# Changing a nanobody against FAD assembly factor SdhE

Target, FAD assembly factor SdhE from Rhodobacterales: MTDVEINTLKRLRLRSWRRGMKEMDLILGSYADAHLADLDAGTIELYEEMLTENDQELYRWVSGQAAPPPRFAPLVSEITAHMSDGLNKSRSS

Starting nanobody, numbered sequentially along the chain: QVQLQESGGGLVQPGGSLRLSCAASGSTSIILLMGWYRQPPGKQREWVATILANGRPYYADSVKGRFAISRDNAKNTVYLQMNDLKPEDTAVYYCNALDGYQMSWGQGTQVTVSS

Predicted structure:
């Protein structure tokens, strides 16, 4: 991994944890800690673009109050799945 | 929509322990985050701990190593085990929950740490 790639991941993790709202910090920061290093370069660029949205819009998308732009919909869906991982198995018996 | 009820507060000596509970009712969906805030006398409400639906906990620096948050998804209940309590932990402790991305708050439970 190049120095540019390492610095990009570090910067994006920091931005994910510094949203100014604790709940958004935890949503985005925990997603970034768990998944950011595994995303391909195109998805990393899309993630960085998503983080430039204002916090009110980003909260509305991840909270389900508004649909995200179509290009962000897969990322928002993955963030929601990350938050609830493991709960979908509770009814199998 | 989600209703939260805290319990377990009280008076305790420095170095003692308390366990707070918060039961959630009225939810028909996954509660994404459950957690605790506190409001010390004369100060603003401050974050204490949060636990995600997947069980991952997070803590404010001031309580790391002393407090432990857990949840029981079958009971829709979050717990805060508070050990090695200090006078500065004195506060009204509020449970919160993010359900369907709507933030809900409990009424609060008083914790007083005094000799």
């Amino acid at each position: 991994m190049t120095d540019v790639e390492i610095n990009t991941l570090k910067r994006l993790r920091l931005r994910s944890w510094r949203r100014g709202m604790k709940e958004m910090d935890l949503i985005l920061g925990s997603y970034a800690d768990a998944h950011l290093a595994d995303l391909d370069a195109g998805t990393i660029e899309l993630y960085e673009e998503m983080l430039t949205e204002n916090d009110q819009e980003l909260y509305r998308w991840v909270s389900g109050q508004a649909a995200p732009p179509p290009r962000f919909a897969p990322l928002v869906s993955e963030i929601t799945a990350h938050m609830s991982d493991g709960l979908n198995k509770s009814r199998s018996s | 929509q989600v209703q939260l009820q805290e319990s377990g507060g009280g008076l305790v000596q420095p170095g003692g322990s308390l366990r707070l509970s918060c039961a959630a009712s009225g939810s028909t969906s996954i509660i994404l985050l459950m957690g605790w805030y506190r409001q010390p006398p004369g100060k603003q409400r401050e974050w204490v701990a949060t636990i995600l639906a997947n069980g991952r906990p997070y803590y404010a620096d001031s309580v790391k190593g002393r407090f432990a948050i857990s949840r029981d998804n079958a009971k829709n209940t979050v717990y805060l085990q508070m050990n090695d309590l200090k006078p500065e932990d004195t506060a009204v402790y509020y449970c919160n929950a993010l359900d369907g991305y709507q933030m809900s708050w409990g009424q609060g439970t008083q914790v007083t740490v005094s000799s």

All structures and binding outcomes here come from computation, and none has been measured.

## Mutant 1

Q: Could N54L weaken the starting binder's interaction with the target?

A: Yes, it likely weakens it greatly. The binder's N54, in CDR2, hydrogen-bonds to the backbone of target H82. Leucine has no polar group to do this, which may be why no reliable complex emerges. The starting design remains the incumbent, the best so far and the base for the next mutant.

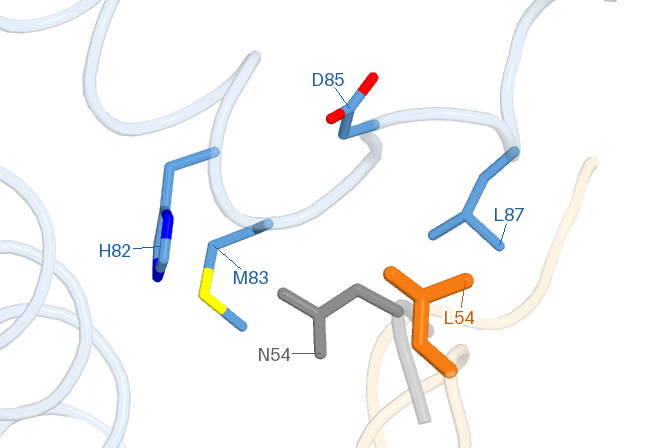
N54L near target H82, M83 and D85, with the old side chain gray, the new one orange and target residues blue. The close-ups each come from a single predicted structure, whose polar contacts are dashed; some don't hold up in repeat predictions, and the text doesn't count them.

## Mutant 2

Q: What consequence would you predict for target engagement from L33R with G100Y?

A: Probably much weaker engagement, so both are dropped. In CDR1, L33 lies against target E23, L26, I27 and M83, while G100 in CDR3 makes no lasting contact. Arginine may suit that mostly hydrophobic patch poorly despite the nearby glutamate, but the mutant's placement is uncertain and either change could be responsible.

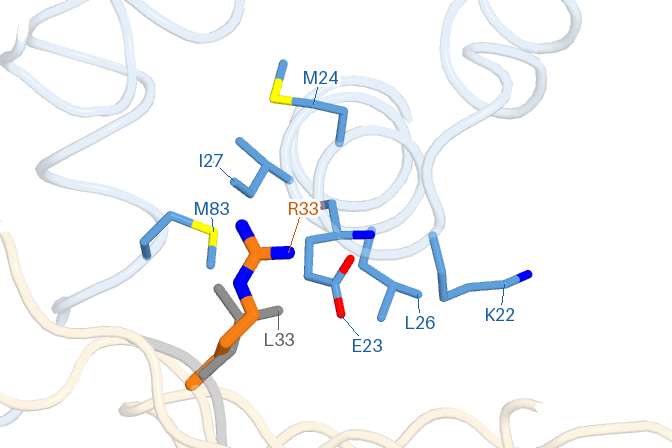
L33R, overlaid on the earlier pose, near target E23, L26, I27 and M83.

## Mutant 3

Q: How does the L33I, A53L mutant stack up against the incumbent on binding?

A: Ahead of it in the prediction, so it becomes the incumbent. I33 keeps target E23, L26 and I27 but loses M83. In CDR2, A53 only grazes target M83 and L87, whereas the longer leucine rests on M83 and S84. The binder's L32 also gains target Y59 and V62. Wider hydrophobic coverage may explain the gain, though neither change is tested alone.

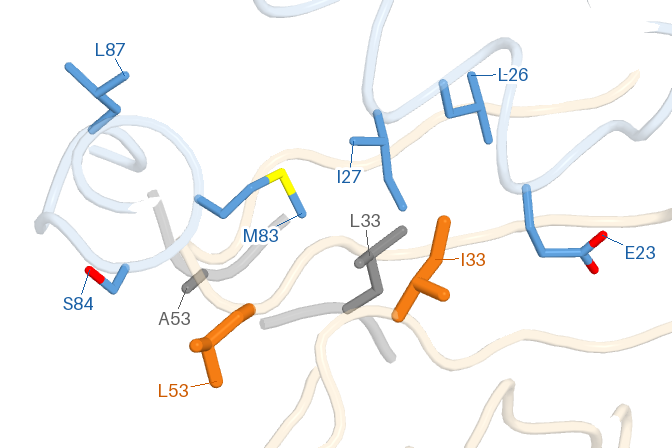
L33I and A53L near target E23, I27, M83 and S84.

## Mutant 4

Q: What's N54S likely to do to binding?

A: Likely diminish it, so N54 stays. Serine preserves a backbone-to-backbone hydrogen bond with target M83 but loses asparagine's packing there and its bond to the H82 backbone. The binder's L53 also leaves M83, while its L98 picks up target E23. Serine is polar, but probably too short to replace the amide.

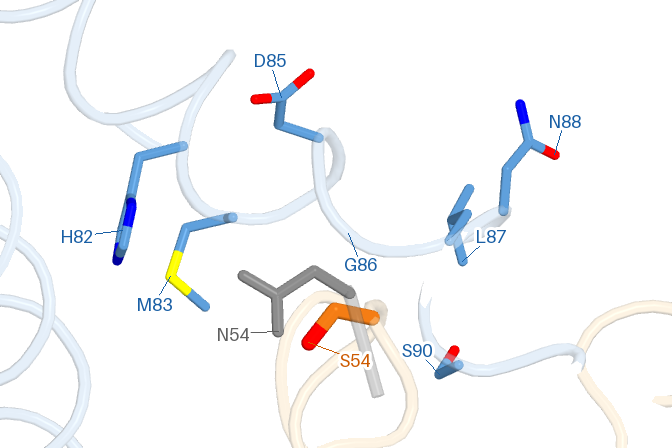
N54S near target H82 and M83.

## Mutant 5

Q: Does L52R with G100Y cost us anything in binding?

A: Yes, much of the predicted binding is lost, and the incumbent stands. L52 in CDR2 touches target M83, and G100 only brushes target Y59 and Q65. The mutant has no dependable pose. A charge beside methionine could be unfavorable, but G100Y, shared with mutant 2, is also a suspect.

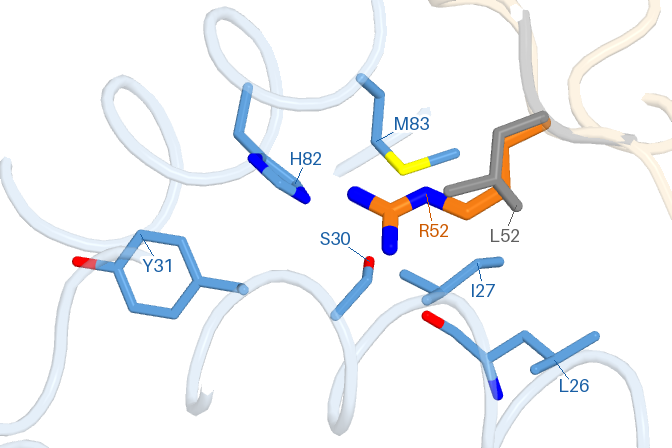
L52R, overlaid on the earlier pose, near target L26, I27 and M83.

## Mutant 6

Q: Could R56S with Y101M weaken the interaction?

A: Yes, it likely weakens it sharply, and neither is kept. R56 in CDR2 has no consistent contact, but Y101 in CDR3 spreads across target M21, M24, D55, Q56 and Y59. Losing that broad ring is the more plausible reason the complex becomes uncertain, although R56S may contribute.

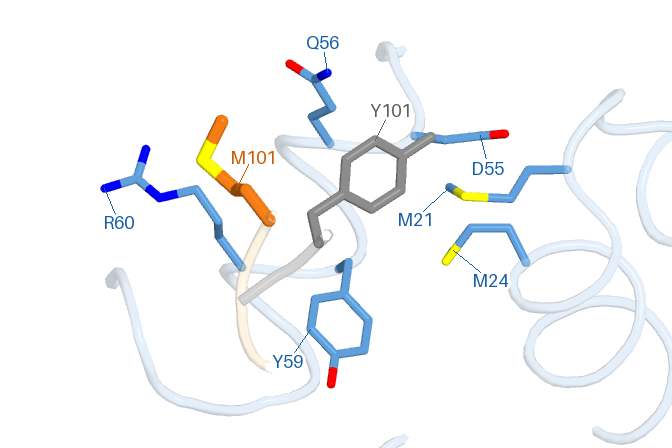
Y101M near target M21, M24, D55, Q56 and Y59.

## Mutant 7

Q: What do you predict for target engagement with L32Y, I33L and Y58F?

A: Probably much stronger engagement, making this the incumbent. At CDR1 position 32, tyrosine keeps target S63 and M83 and trades Y59 and V62 for T80. The restored L33 holds target E23 and I27 but not L26. In CDR2, F58 keeps target L26 and exchanges W17 for S30.

Elsewhere, the binder's W47 gains target L26, its L53 loses M83, and its N54 adds hydrogen bonds to the backbones of target M83 and D85. The larger ring at 32 may seat the binder better, but the three changes share the credit.

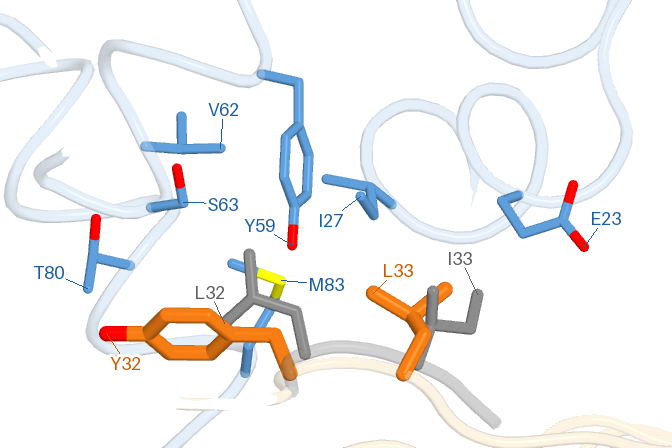
L32Y and I33L near target E23, I27, S63, T80 and M83.

## Mutant 8

Q: How does the N54S, L98Y, G100W mutant compare with the incumbent on binding?

A: Far behind it as modelled, so it is discarded. N54 now bonds to the backbones of target H82, M83 and D85. L98 in CDR3 nestles against target M21, E23 and Y59, with a backbone hydrogen bond to Y59. Serine at 54 is already unfavorable alone, and large rings at 98 and 100 may add crowding, though no trustworthy pose shows this.

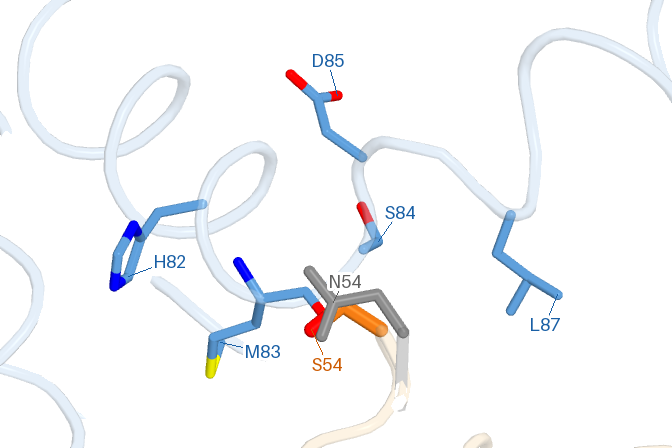
N54S, overlaid on the earlier pose, near target H82, M83 and D85.

## Mutant 9

Q: What are L98W and M103G likely to do to binding?

A: Likely diminish it severely, leaving the incumbent in place. Both CDR3 residues lean on target E23, and the mutant finds no convincing position. Tryptophan may overfill leucine's space, while glycine removes the methionine side chain altogether. The two effects cannot be separated.

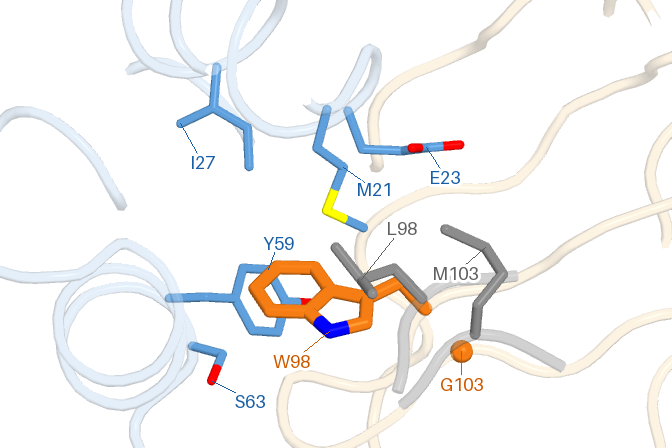
L98W and M103G, overlaid on the earlier pose, near target M21, E23 and Y59.

## Mutant 10

Q: Do S29I, G100R and Y101N cost us anything in binding?

A: Yes, the predicted loss is large, and all are dropped. In CDR1, I29 loses serine's faint touch on target Q65. R100 meets target G64, and N101 makes a backbone hydrogen bond to target Q65 in place of tyrosine's broad packing.

The binder's F58 gains target W17 and its M103 bonds to Y59, but its L52, N54 and L98 lose contacts with target M83, D85 and M21, respectively. The new contacts apparently cannot replace the old.

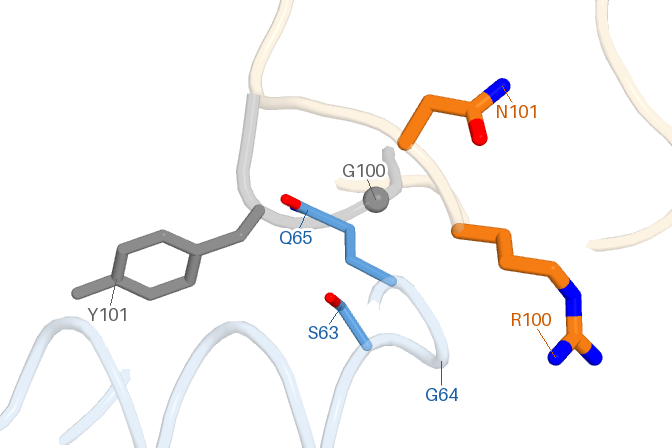
Y101N and G100R near target S63, G64 and Q65, with the old binder overlaid on the new pose.

## Mutant 11

Q: Could L53T, N54I and Y101K weaken the interaction?

A: Yes, they likely weaken it greatly, so none carries forward. Threonine shortens a side chain resting on target S84 and L87, isoleucine removes the amide at 54, and lysine replaces the ring at 101 with a flexible charge. Any of these could explain why the complex is unresolved.

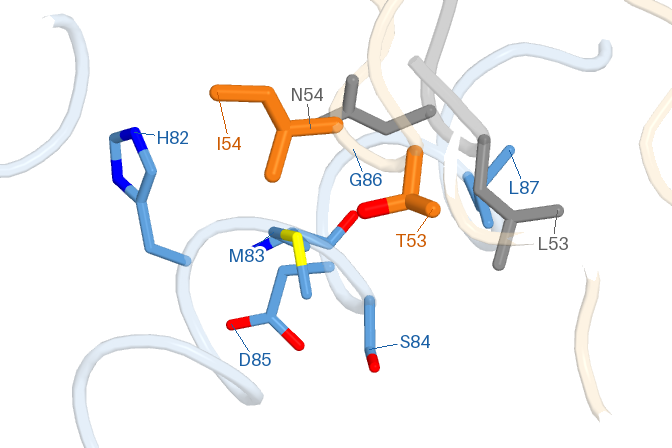
N54I and L53T near target H82, M83, S84 and L87.

## Mutant 12

Q: What consequence would you predict for target engagement from Q102G?

A: Probably much weaker engagement, so Q102 stays. This CDR3 glutamine has no persistent contact, and glycine only skims target Y59 and Q65. Yet the binder's Y101 loses target M21 and M24, and its L52 loses M83. Direct contacts at 102 do not explain this; glycine may loosen the loop that presents Y101.

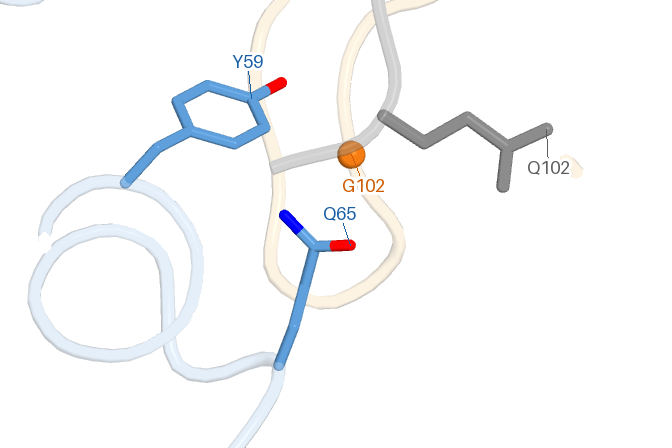
Q102G near target Y59 and Q65, with the old binder overlaid on the new pose.

## Mutant 13

Q: How does the Y101N, M103N mutant stack up against the incumbent?

A: Far behind it in predicted binding, and it is set aside. Small polar amides replace the ring covering target M21 and its neighbors and the methionine against target E23. No credible pose results, plausibly because CDR3 offers too little packing surface.

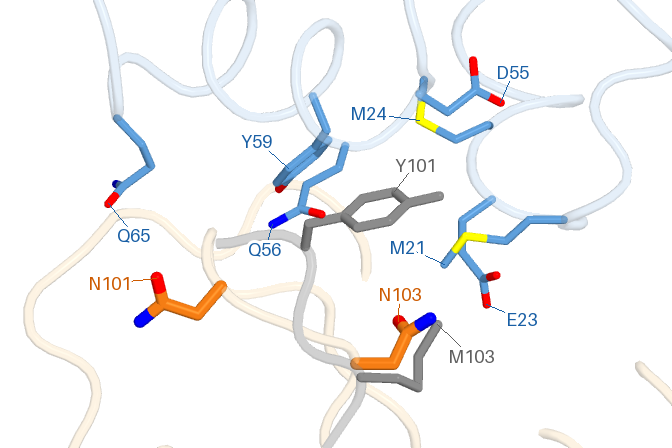
Y101N and M103N, overlaid on the earlier pose, near target M21, E23 and Y59.

## Mutant 14

Q: What are L52Y and L98I likely to do to binding?

A: Likely diminish it greatly, so the incumbent stands. The binder docks differently. Y52 leaves target M83, bonds to the backbones of W61 and G64, and lies against G64, V76, S77 and T80. I98 moves from target M21, E23 and Y59 to A67 and P70. The added hydroxyl or the altered branching may disfavor the original fit.

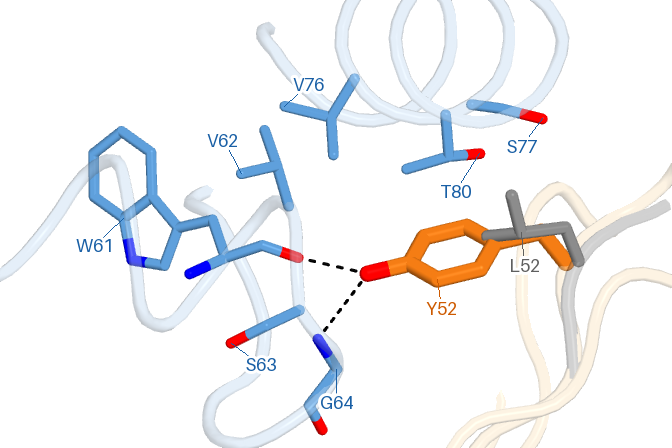
L52Y near target W61, G64, V76 and T80, with the old binder overlaid on the new pose.

## Mutant 15

Q: Does L53N with L98F cost us anything in binding?

A: Yes, a great deal is predicted to be lost, and neither is kept. Asparagine puts a polar group where leucine meets target S84 and L87, and phenylalanine may fit poorly among target M21, E23 and Y59. With the pose uncertain, neither can be singled out.

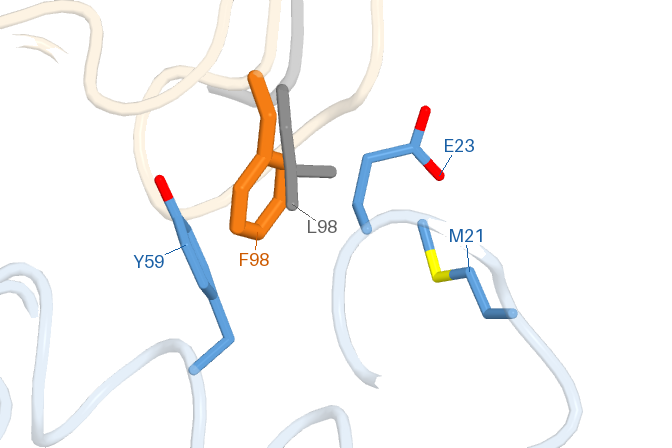
L98F, overlaid on the earlier pose, near target M21, E23 and Y59.

## Mutant 16

Q: Could Y32N weaken the interaction?

A: Yes, it likely weakens it markedly, so Y32 stays. Asparagine retains target M83 but loses S63 and T80. The binder's W47 also loses target L26, its L52 loses M83, and its N54 loses a bond to the M83 backbone. This lone change suggests that a large side chain at 32 steadies the wider interface.

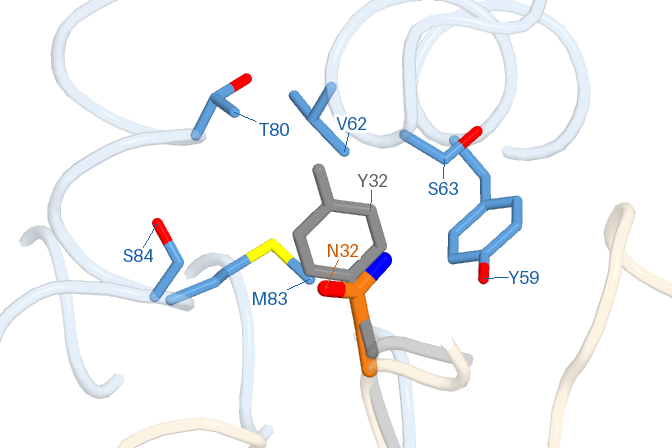
Y32N near target S63, T80 and M83.

## Mutant 17

Q: What would you predict for target engagement with N54F?

A: Probably much weaker engagement, and N54 is retained. Phenylalanine's side chain cannot hydrogen-bond to the target backbone around H82, M83 and D85, and no reliable complex forms. As with leucine, hydrophobic bulk seems a poor substitute for the amide.

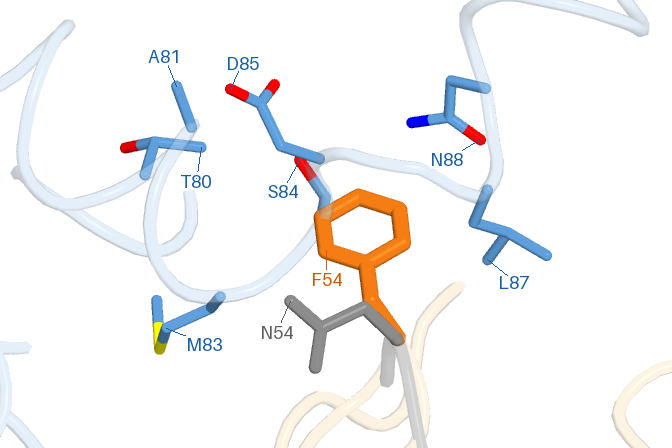
N54F, overlaid on the earlier pose, near target M83, S84 and D85.

## Mutant 18

Q: How does the L52F mutant stack up against the incumbent on binding?

A: Ahead of it by prediction, so it takes over. Leucine touches only target M83, whereas phenylalanine also reaches L26 and I27. The binder's L53 gains a backbone-to-backbone hydrogen bond with target M83. The nonpolar ring probably fills the hydrophobic space between two target helices more completely.

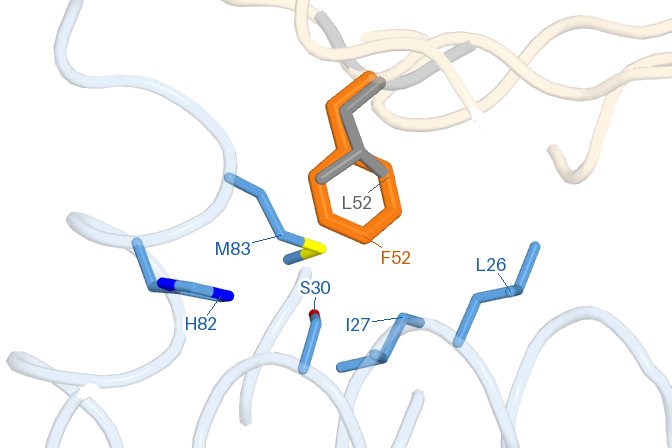
L52F near target L26, I27 and M83.

## Mutant 19

Q: What are L33K, F52Y and D99H likely to do to binding?

A: Likely diminish it severely, so all are dropped. Lysine brings a charge where L33 meets target E23 and I27, and tyrosine adds a hydroxyl where F52 meets target L26, I27 and M83. D99 in CDR3 only grazes target Q65. Polar groups in the hydrophobic patch are a plausible cause, but the mutant cannot be placed reliably and D99H may matter too.

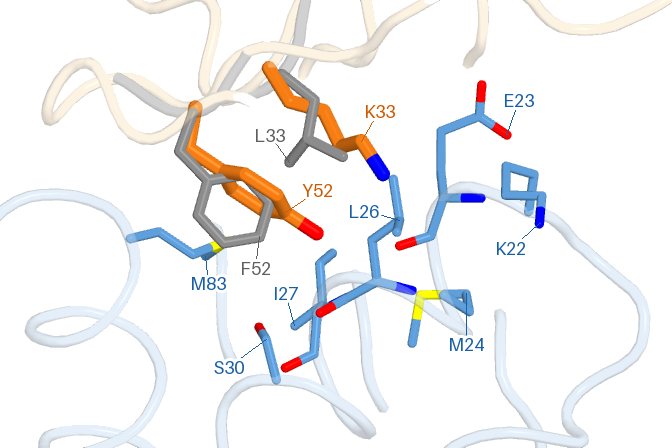
F52Y and L33K, overlaid on the earlier pose, near target E23, L26, I27 and M83.

## The best design

Mutant 18 is the best overall. It carries L32Y, L52F, A53L and Y58F, has a confidently modelled interface, and is predicted to bind far better than the start.

Its sequence: QVQLQESGGGLVQPGGSLRLSCAASGSTSIIYLMGWYRQPPGKQREWVATIFLNGRPFYADSVKGRFAISRDNAKNTVYLQMNDLKPEDTAVYYCNALDGYQMSWGQGTQVTVSS

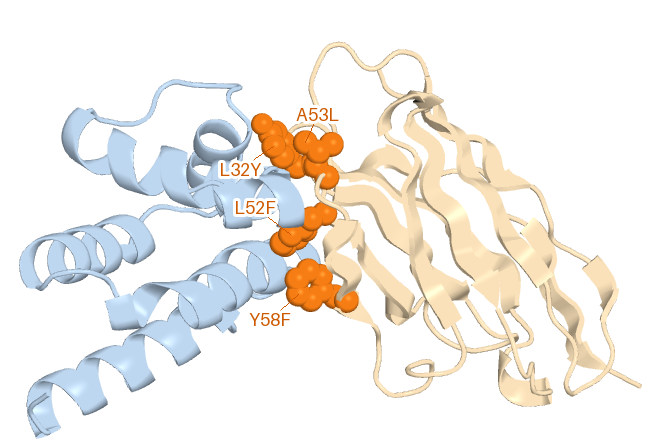
The final complex, with the target pale blue, the binder pale orange and side chains that differ from the start as orange spheres.

## What this target wants from a binder

The predictions favor hydrophobic cover over target L26, I27 and M83. Phenylalanine at binder position 52 spans them, supported by leucine at 33 and phenylalanine at 58. Tyrosine at binder position 32 links target S63, T80 and M83, and leucine at 53 rests on target S84.

They also favor specific polar partners. Asparagine at binder position 54 bonds to the target backbone at H82, M83 and D85, and fares better than leucine, serine or phenylalanine in single changes. The binder's Y37 and N96, neither of them varied, hydrogen-bond to target E23.

In CDR3, the favored arrangement has L98 and M103 against target E23, and Y101 across target M21, D55 and Q56.

The predictions most directly disfavor replacing the binder's N54, shrinking its Y32 to asparagine, or putting glycine at 102. Charges at 33 or 52, tyrosine at 52, bulk at 100 and replacements at 98, 101 or 103 also accompany large predicted losses, but only in combination, so those warnings are less certain.